# Nanobody edits against a Zingiberales lipid transfer family protein

The starting nanobody covered a largely nonpolar surface of short helices and loops, with leucine, valine, proline and aromatic side chains exposed. The target was a bifunctional inhibitor/plant lipid transfer protein/seed storage helical domain-containing protein from Zingiberales, possibly a single domain of it.

Target: MEFLRTAAMAILLLSMTFESGEAVCNMTQEGFDACKPSVTPPNPPPPSAACCKALANADLPCLCSYKNSPLLPALGIDPGLAMTLPPKCNLKLPANC

Starting binder: DVQLVESGGGSVQAGGSLRLSCAASGKTLSLFLFGWFRQAPGKEREGVAAGMSFFAPIYYADSVKGRFTVSLDNAENTVYLQMNSLKPEDTALYYCAADLRPRRGRRPGSGPFYWGQGTQVTVSS

Computed backbone of the complex, before any changes:
């Protein structure tokens, strides 16, 4: 039974990775999931290594363009915390962000 | 030009079901980021569900988890909201919102953001 669950998870992940060429701002689903705790009140933890790696590969100007989107709260993302995240990973925010 | 068109609203008794749809017009655009929102009279608009067209996870508000399900038809640029076990407190004007992208363009974040006109859902006891 554990083997079947492991195989099903692998198939699902492979399907997602094959479609990630259209990822939002070069952020994979795994990257969003890794960063989400650090942008969700209350008491967000510091960003994980997985989150920081995802942000380093991301198109930060593209992410910045969504800062005022009502979809952020609907996705469970606090926009203010989201803006603090790249500096915590030693990344620069784009100008005018 | 481009519009999001909601349909499927109406009146039902508590315990009933409704299925909302949100279709994007424009044959050169595709859904990218999307969400369902609702606003009851005298209350602030709240997010109900949101997701991305190419990732499996859908985020649901706690008040609707287990009762509401989002599905997507990428070929028709349509998002659905299946609402089961409806309660009077679900009464609201329901909106969809989406970030639409050109099918040919691959630049992230370049698509415009749109709101639908809303469709009324009324749940009576």
């Amino acid at each position: 039974m554990e083997f079947l669950r492991t195989a099903a998870m692998a198939i699902l992940l492979l399907s997602m990775t094959f479609e990630s060429g259209e990822a939002v701002c070069n952020m994979t689903q795994e990257g969003f999931d890794a960063c989400k705790p650090s942008v969700t009140p209350p008491n967000p933890p510091p960003p994980s290594a997985a989150c920081c790696k995802a942000l380093a590969n991301a198109d930060l100007p593209c992410l910045c363009s969504y800062k005022n989107s009502p979809l952020l709260p609907a996705l469970g993302i606090d926009p203010g915390l989201a803006m603090t995240l790249p500096p915590k990973c030693n990344l620069k925010l784009p100008a005018n962000c | 030009d481009v519009q999001l068109v909601e349909s499927g609203g109406g009146s039902v008794q508590a315990g009933g079901s409704l299925r909302l749809s949100c279709a994007a017009s424009g044959k050169t655009l595709s859904l990218f980021l999307f969400g369902w929102f609702r606003q009851a009279p005298g209350k602030e608009r709240e997010g109900v569900a949101a997701g991305m067209s190419f990732f499996a996870p859908i985020y649901y508000a706690d008040s609707v988890k287990g009762r509401f399900t989002v599905s997507l038809d990428n070929a028709e640029n349509t998002v659905y909201l299946q609402m089961n076990s409806l309660k009077p407190e679900d009464t609201a004007l329901y909106y969809c919102a989406a970030d639409l992208r050109p099918r040919r363009g691959r630049r992230p974040g370049s698509g415009p953001f749109y709101w639908g006109q809303g469709t009324q859902v009324t749940v009576s006891s």

All structures and outcomes were computed, and none was confirmed by experiment. Numbering runs sequentially along each chain, not by an antibody scheme. Each variant was built on the working design, the best so far, and compared with it.

## G to D at position 51, Y to R at position 59

In the binder's CDR2, G51 grazed target L75 and Y59 packed against it. The predicted consequence for complex formation was a loss, with no reliable pose. Charges beside a leucine may have been unwelcome.

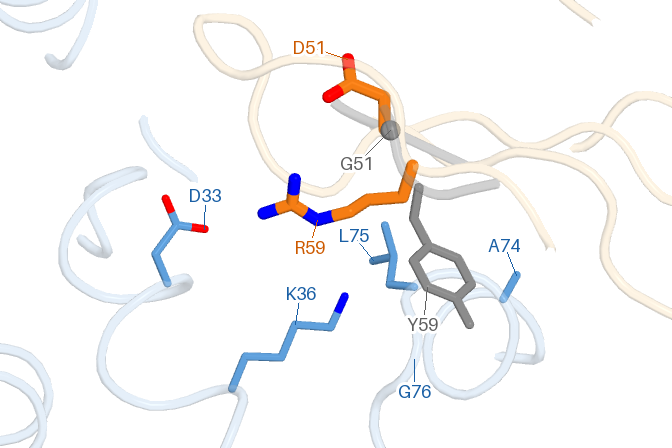
D51 and R59 overlaid on the earlier pose near target A74 and L75, with old side chains gray, new ones orange and target residues blue. Here and below, any dashes link polar atoms that lie close in one sampled model; the text follows the consensus of the predictions, so the two can differ.

## F to W at position 32, A to F at position 50, G to Y at position 109

Binder F32 brushed target V24, A50 packed against A74 and L75, and G109 skimmed S65 and Y66. These edits made for a worse predicted binder, without a dependable pose. All three added bulk, so crowding was plausible.

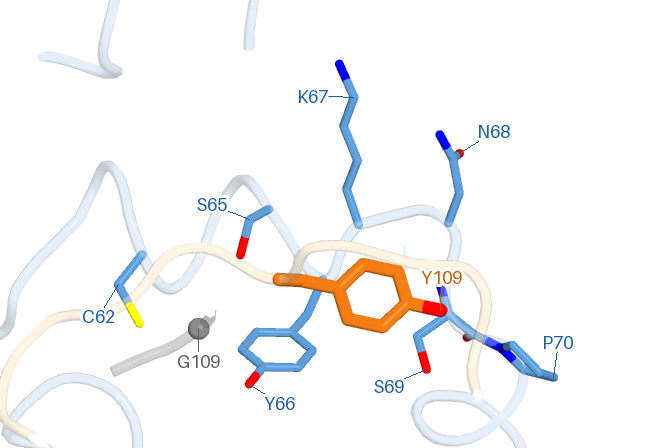
G to Y at position 109, overlaid on the earlier pose near target S65 and Y66.

## Y to L at position 59, R to H at position 101, F to W at position 113

Binder Y59 rested on target L75 and F113 on P70 and L71, while R101 had no steady partner. The modelled interface was worse than the working design's. No convincing pose emerged to show why.

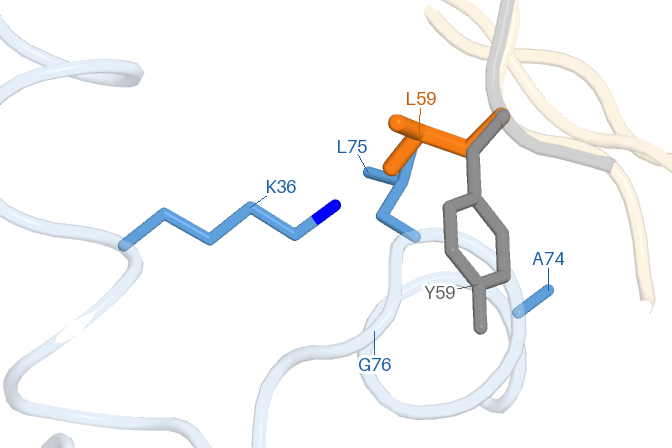
Y to L at position 59, overlaid on the earlier pose near target L75.

## L to H at position 33, Y to G at position 59, G to E at position 109

Binder L33 packed against target Y66 and Y59 against L75, with G109 just reaching S65 and Y66. The variant was expected to bind less strongly, and its placement was uncertain. It may have surrendered too much nonpolar packing.

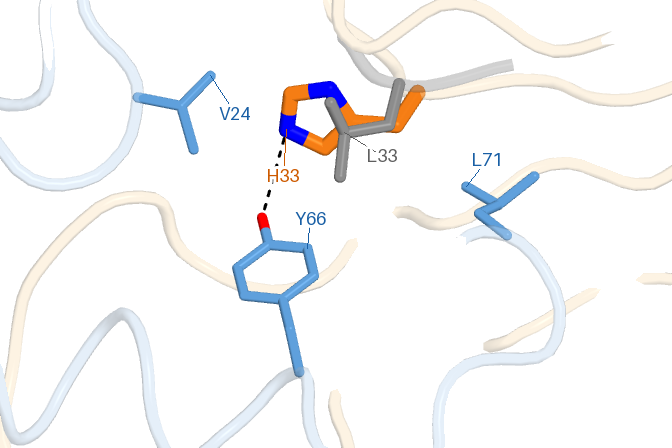
L to H at position 33, with target V24, Y66 and L71.

## A to Y at position 50, D to F at position 99

Binder A50 sat against target A74 and L75, and D99 against Y66. The prediction was a loss, with no settled pose. Either ring could have obstructed a site where a smaller residue already fitted.

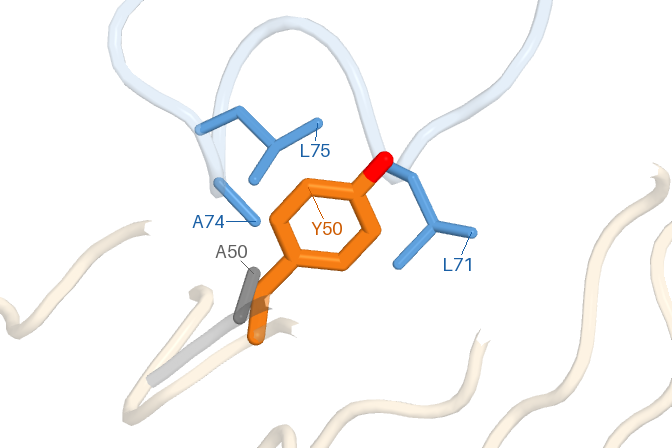
A to Y at position 50, overlaid on the earlier pose near target A74 and L75.

## G to R at position 35

Binder G35, in CDR1, lightly touched target L71. This edit made for a worse predicted binder that could not be placed reliably. A long, charged side chain probably found neither room nor a partner beside the leucine.

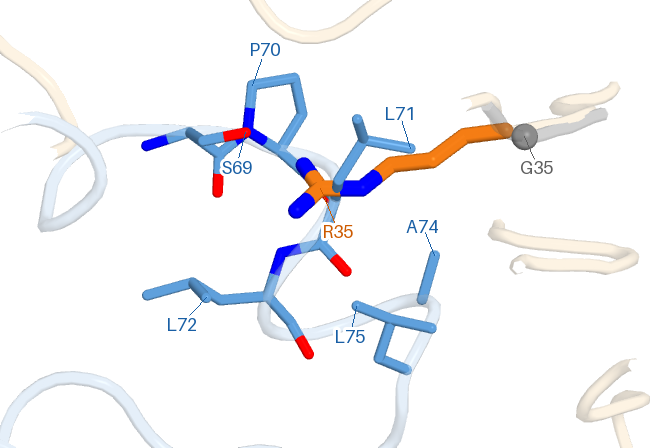
G to R at position 35, overlaid on the earlier pose near target P70 and L71.

## F to I at position 32, L to R at position 33, F to L at position 34

Binder L33 packed against target Y66, while F32 and F34 grazed V24 and L71 respectively. The computed interface fell behind the working design's. Without a trustworthy pose, the cause could not be traced.

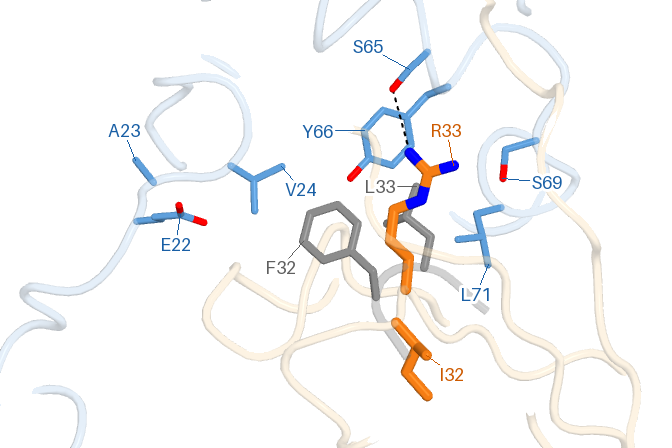
L to R at position 33 and F to I at position 32, with target V24 and Y66.

## A to W at position 50, G to F at position 109

Binder A50 met target A74 and L75, and G109 brushed S65 and Y66. Weaker binding was predicted, with no firm pose. Large rings again replaced tiny residues, suggesting limited space at one or both sites.

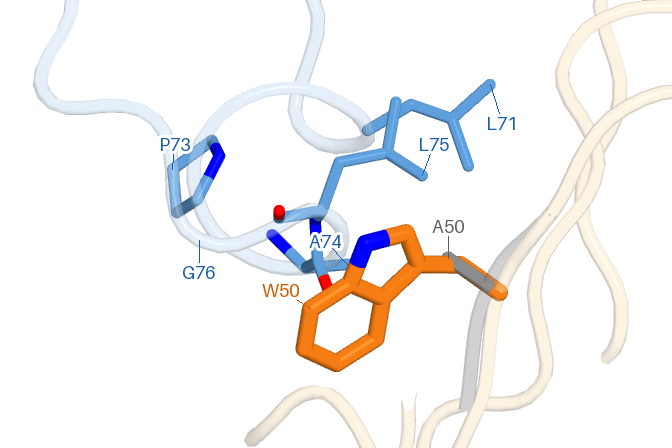
A to W at position 50, overlaid on the earlier pose near target A74 and L75.

## Y to H at position 59

Binder Y59 packed against target L75. The predicted effect on complex formation was a gain, and H59 was carried forward.

H59 still touched L75, reached G76 and hydrogen-bonded to the backbone of target A74. Its compact ring can both pack and donate a hydrogen bond, which probably suited this helix end. The pose also shifted: binder R101 formed a salt bridge with target E22, and G109 and S110 gained hydrogen bonds to Y66 and S65. Binder M52 left target V24 and F32, and P57 left Q29.

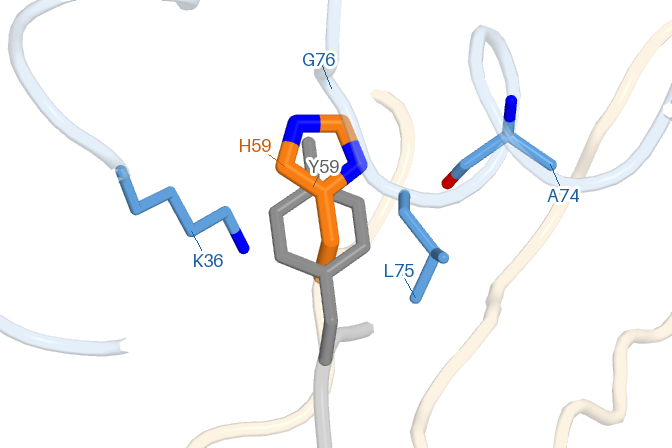
Y to H at position 59, with target A74, L75 and G76.

## H to F at position 59, R to S at position 101

Binder H59 hydrogen-bonded to target A74, and R101 paired with E22. The edits yielded a worse predicted binder with no reliable pose. Phenylalanine cannot donate that hydrogen bond and serine cannot form a salt bridge, so either could have been responsible.

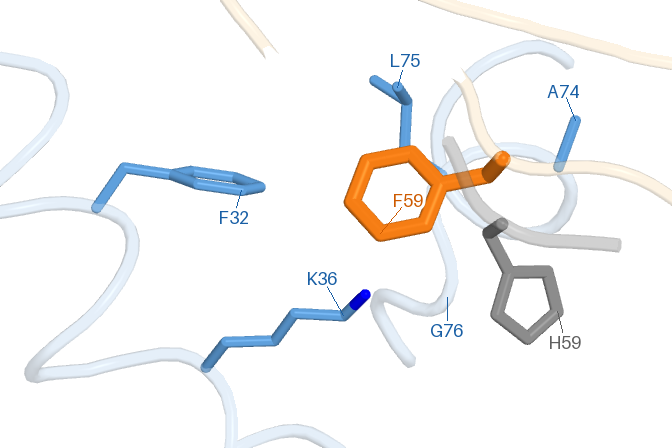
H to F at position 59, with target A74, L75 and G76.

## G to A at position 111, F to Y at position 113

In CDR3, binder G111 had no steady contact, and F113 packed against target P70 and L71. The modelled interface improved, and both edits joined the working design.

A111 packed against target S65 and Y66 and made a backbone-to-backbone hydrogen bond with S65, while Y113 lay on S69 and P70. Binder L100 gained a backbone hydrogen bond to target Y66, L33 reached L75, and M52 regained F32. The bonds from binder G109 and S110 disappeared, as did F55's packing on target T28. Alanine may have steadied the loop, though neither edit was tested alone.

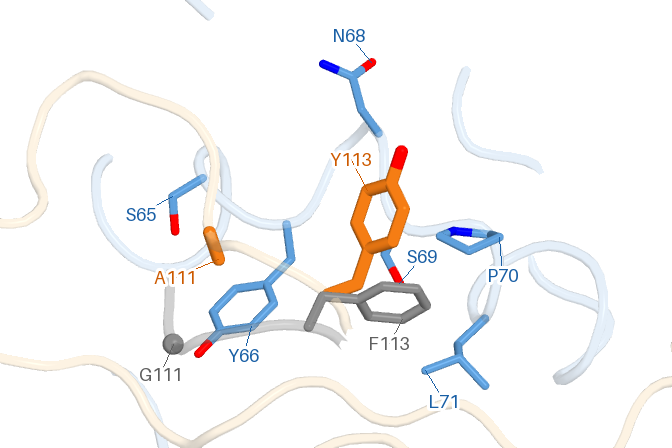
G to A at position 111 and F to Y at position 113, with target S65, Y66, S69 and P70.

## F to M at position 55, Y to K at position 113

Binder F55 packed against target Q29 and D33, and Y113 against S69 and P70. The variant was expected to bind about as strongly and was not kept. M55 only grazed target Q29, K113 only grazed S65, and binder L33 left L75. The thinner contacts did not explain the tie.

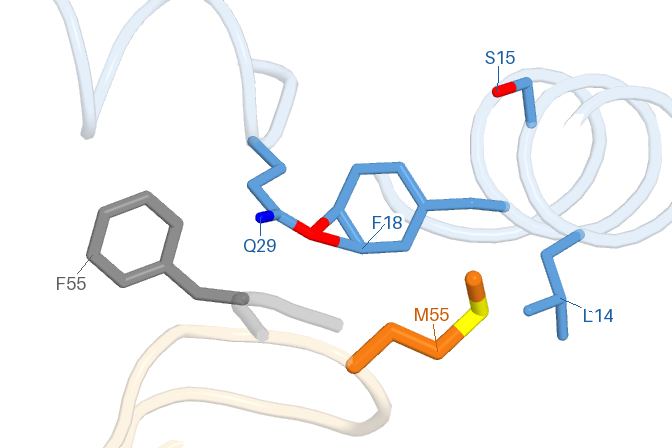
F to M at position 55, with the old binder overlaid on the new pose, near target F18 and Q29.

## G to D at position 35, A to F at position 50

Binder G35 skimmed target L71, and A50 packed against A74 and L75. The predicted consequence was a large loss, with no dependable pose. Charge and bulk together probably disrupted the fit over this nonpolar helix.

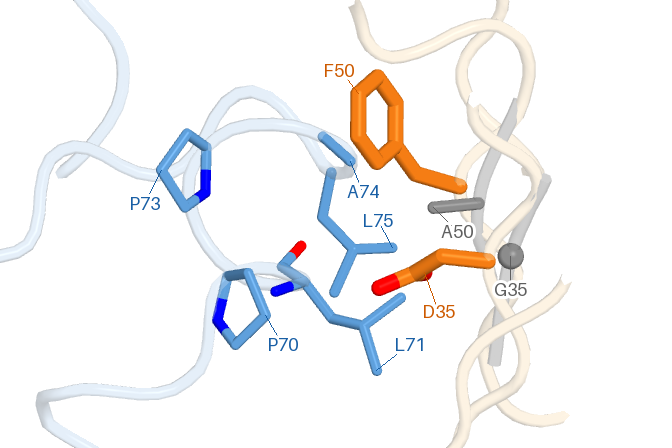
D35 and F50 overlaid on the earlier pose near target L71, A74 and L75.

## F to Y at position 32

Binder F32 by now packed against target V24, F32 and Y66. This edit made for a far worse predicted binder. Y32 held no steady contact, and binder L33 moved from target L75 to V24 and Y66. The salt bridge from binder R107 to target D59 vanished, along with A111's bond to S65. The added hydroxyl probably fitted poorly in this nonpolar cluster.

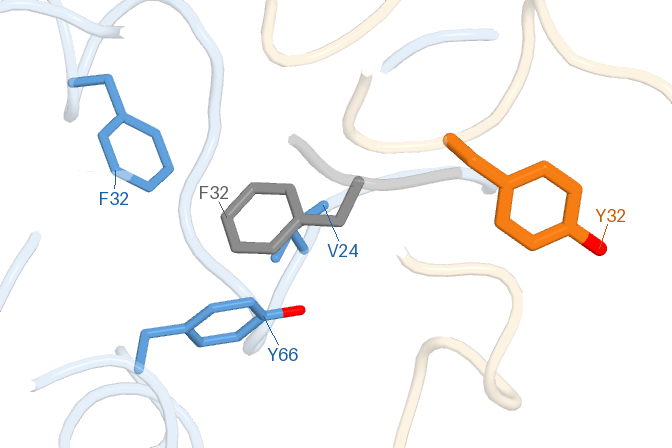
F to Y at binder position 32, with target V24, F32 and Y66.

## F to N at position 34, A to G at position 50

Binder F34 brushed target L71, and A50 rested on A74 and L75. The computed interface was far worse, and the pose uncertain. Glycine removed a packing methyl group, while losing F34 may have unsettled the nanobody's own core.

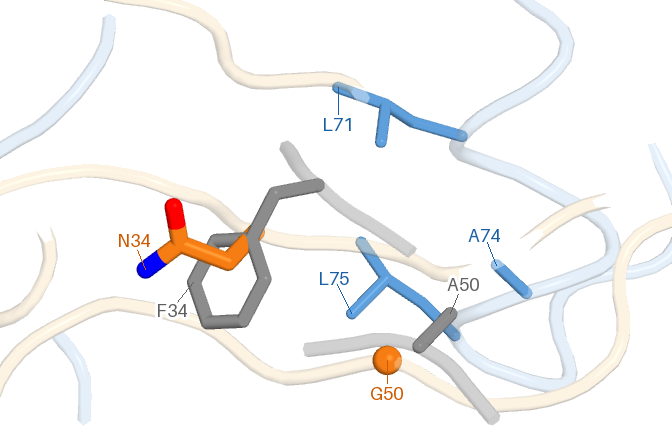
F to N at position 34 and A to G at position 50, with target L71, A74 and L75.

## F to Q at position 32, A to S at position 97, A to L at position 111

Binder F32 packed against target V24, F32 and Y66, A97 grazed L71, and A111 held S65 and Y66. Weaker binding was predicted. Q32 merely brushed target A23, V24 and Y66, S97 still grazed L71, and L111 had no steady contact. Binder D99, L100 and R107 lost polar links to target S69, Y66 and D59, though L33 and F55 gained packing. Polarity at 32 or bulk at 111 may have loosened the fit.

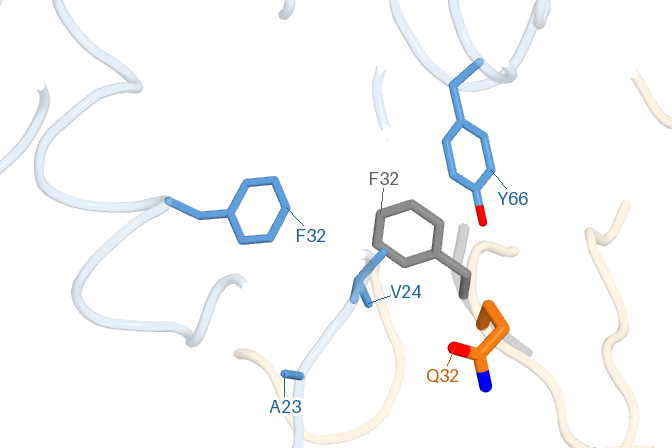
F to Q at binder position 32, with target A23, V24, F32 and Y66.

## F to G at position 54, P to G at position 108, S to G at position 110

Binder F54 packed against target V24, Q29 and F32, P108 lay on N96, and S110 hydrogen-bonded to N68. The prediction was a gain, and all three edits were carried forward.

The glycines themselves made little or no contact. However, binder F55 gained packing on target A23 and V24, and L33 on Y66. Extra room and flexibility may have let these residues settle, but no single edit could be credited.

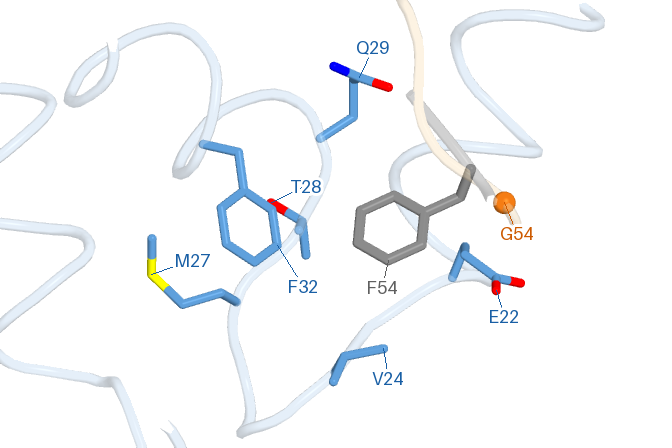
F to G at position 54, with target V24, Q29 and F32.

## F to Y at position 34, R to P at position 107, G to D at position 109

Binder R107 formed a salt bridge with target D59, while F34 and G109 skimmed L71 and S65. The predicted binder was essentially unchanged, and the working design stayed. Y34 still grazed target L71, P107 brushed P61, and D109 had no steady contact. The salt bridge therefore appeared dispensable, at least in this combination.

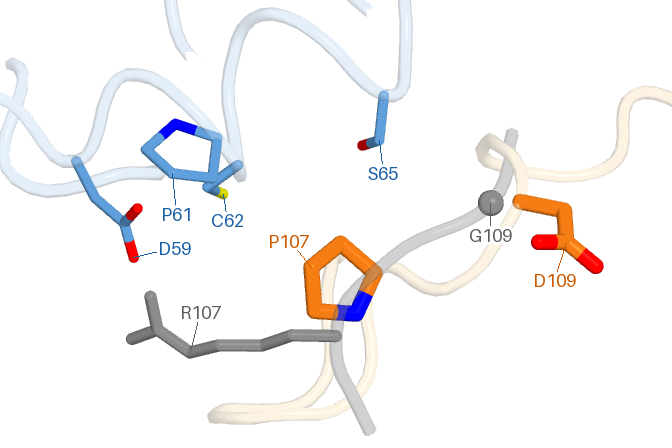
R to P at position 107 and G to D at position 109, with target D59, P61 and S65.

## M to I at position 52

Binder M52 spanned target F32 and L75. The modelled interface was worse than the working design's. I52 kept only L75, binder L33 left target Y66, and F55 left A23 and V24. The shorter, branched isoleucine probably lacked methionine's reach.

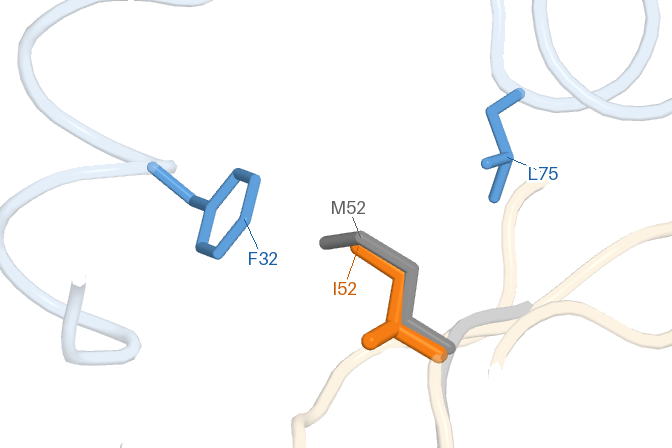
M to I at position 52, with target F32 and L75.

## The resulting design

The best design carried G54, H59, G108, G110, A111 and Y113. Its interface was predicted with confidence and was far better than the starting one.

Final binder: DVQLVESGGGSVQAGGSLRLSCAASGKTLSLFLFGWFRQAPGKEREGVAAGMSGFAPIHYADSVKGRFTVSLDNAENTVYLQMNSLKPEDTALYYCAADLRPRRGRRGGGAPYYWGQGTQVTVSS

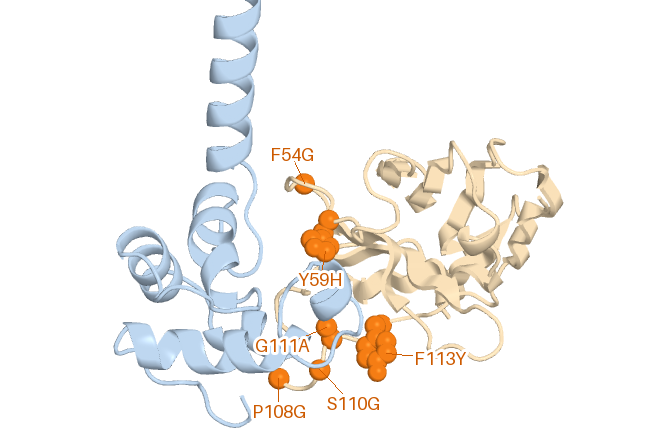
The final complex, with the target pale blue, the binder pale orange and side chains that differ from the start as orange spheres.

## What the target wants

The predictions favored nonpolar cover over target V24, F32, Y66 and the stretch from P70 to L75. Binder F32, L33, F37, A50, M52, F55, P102, Y113 and W115 supplied it. Single edits supported a ring without a hydroxyl at 32, a long, flexible side chain at 52, and histidine at 59, bonded to target A74. Further polar links joined binder A56 to target Q29, D99 to S69, L100 to Y66, R101 to E22 and A111 to S65. Alanine at 111 and glycines at 54, 108 and 110 were favored only within groups of edits, while 55, 107 and 113 tolerated replacement in combination.

The predictions argued against charge at binder position 35, polar groups at 32 and replacing A50 with either a ring or glycine, although position 50 was never edited alone.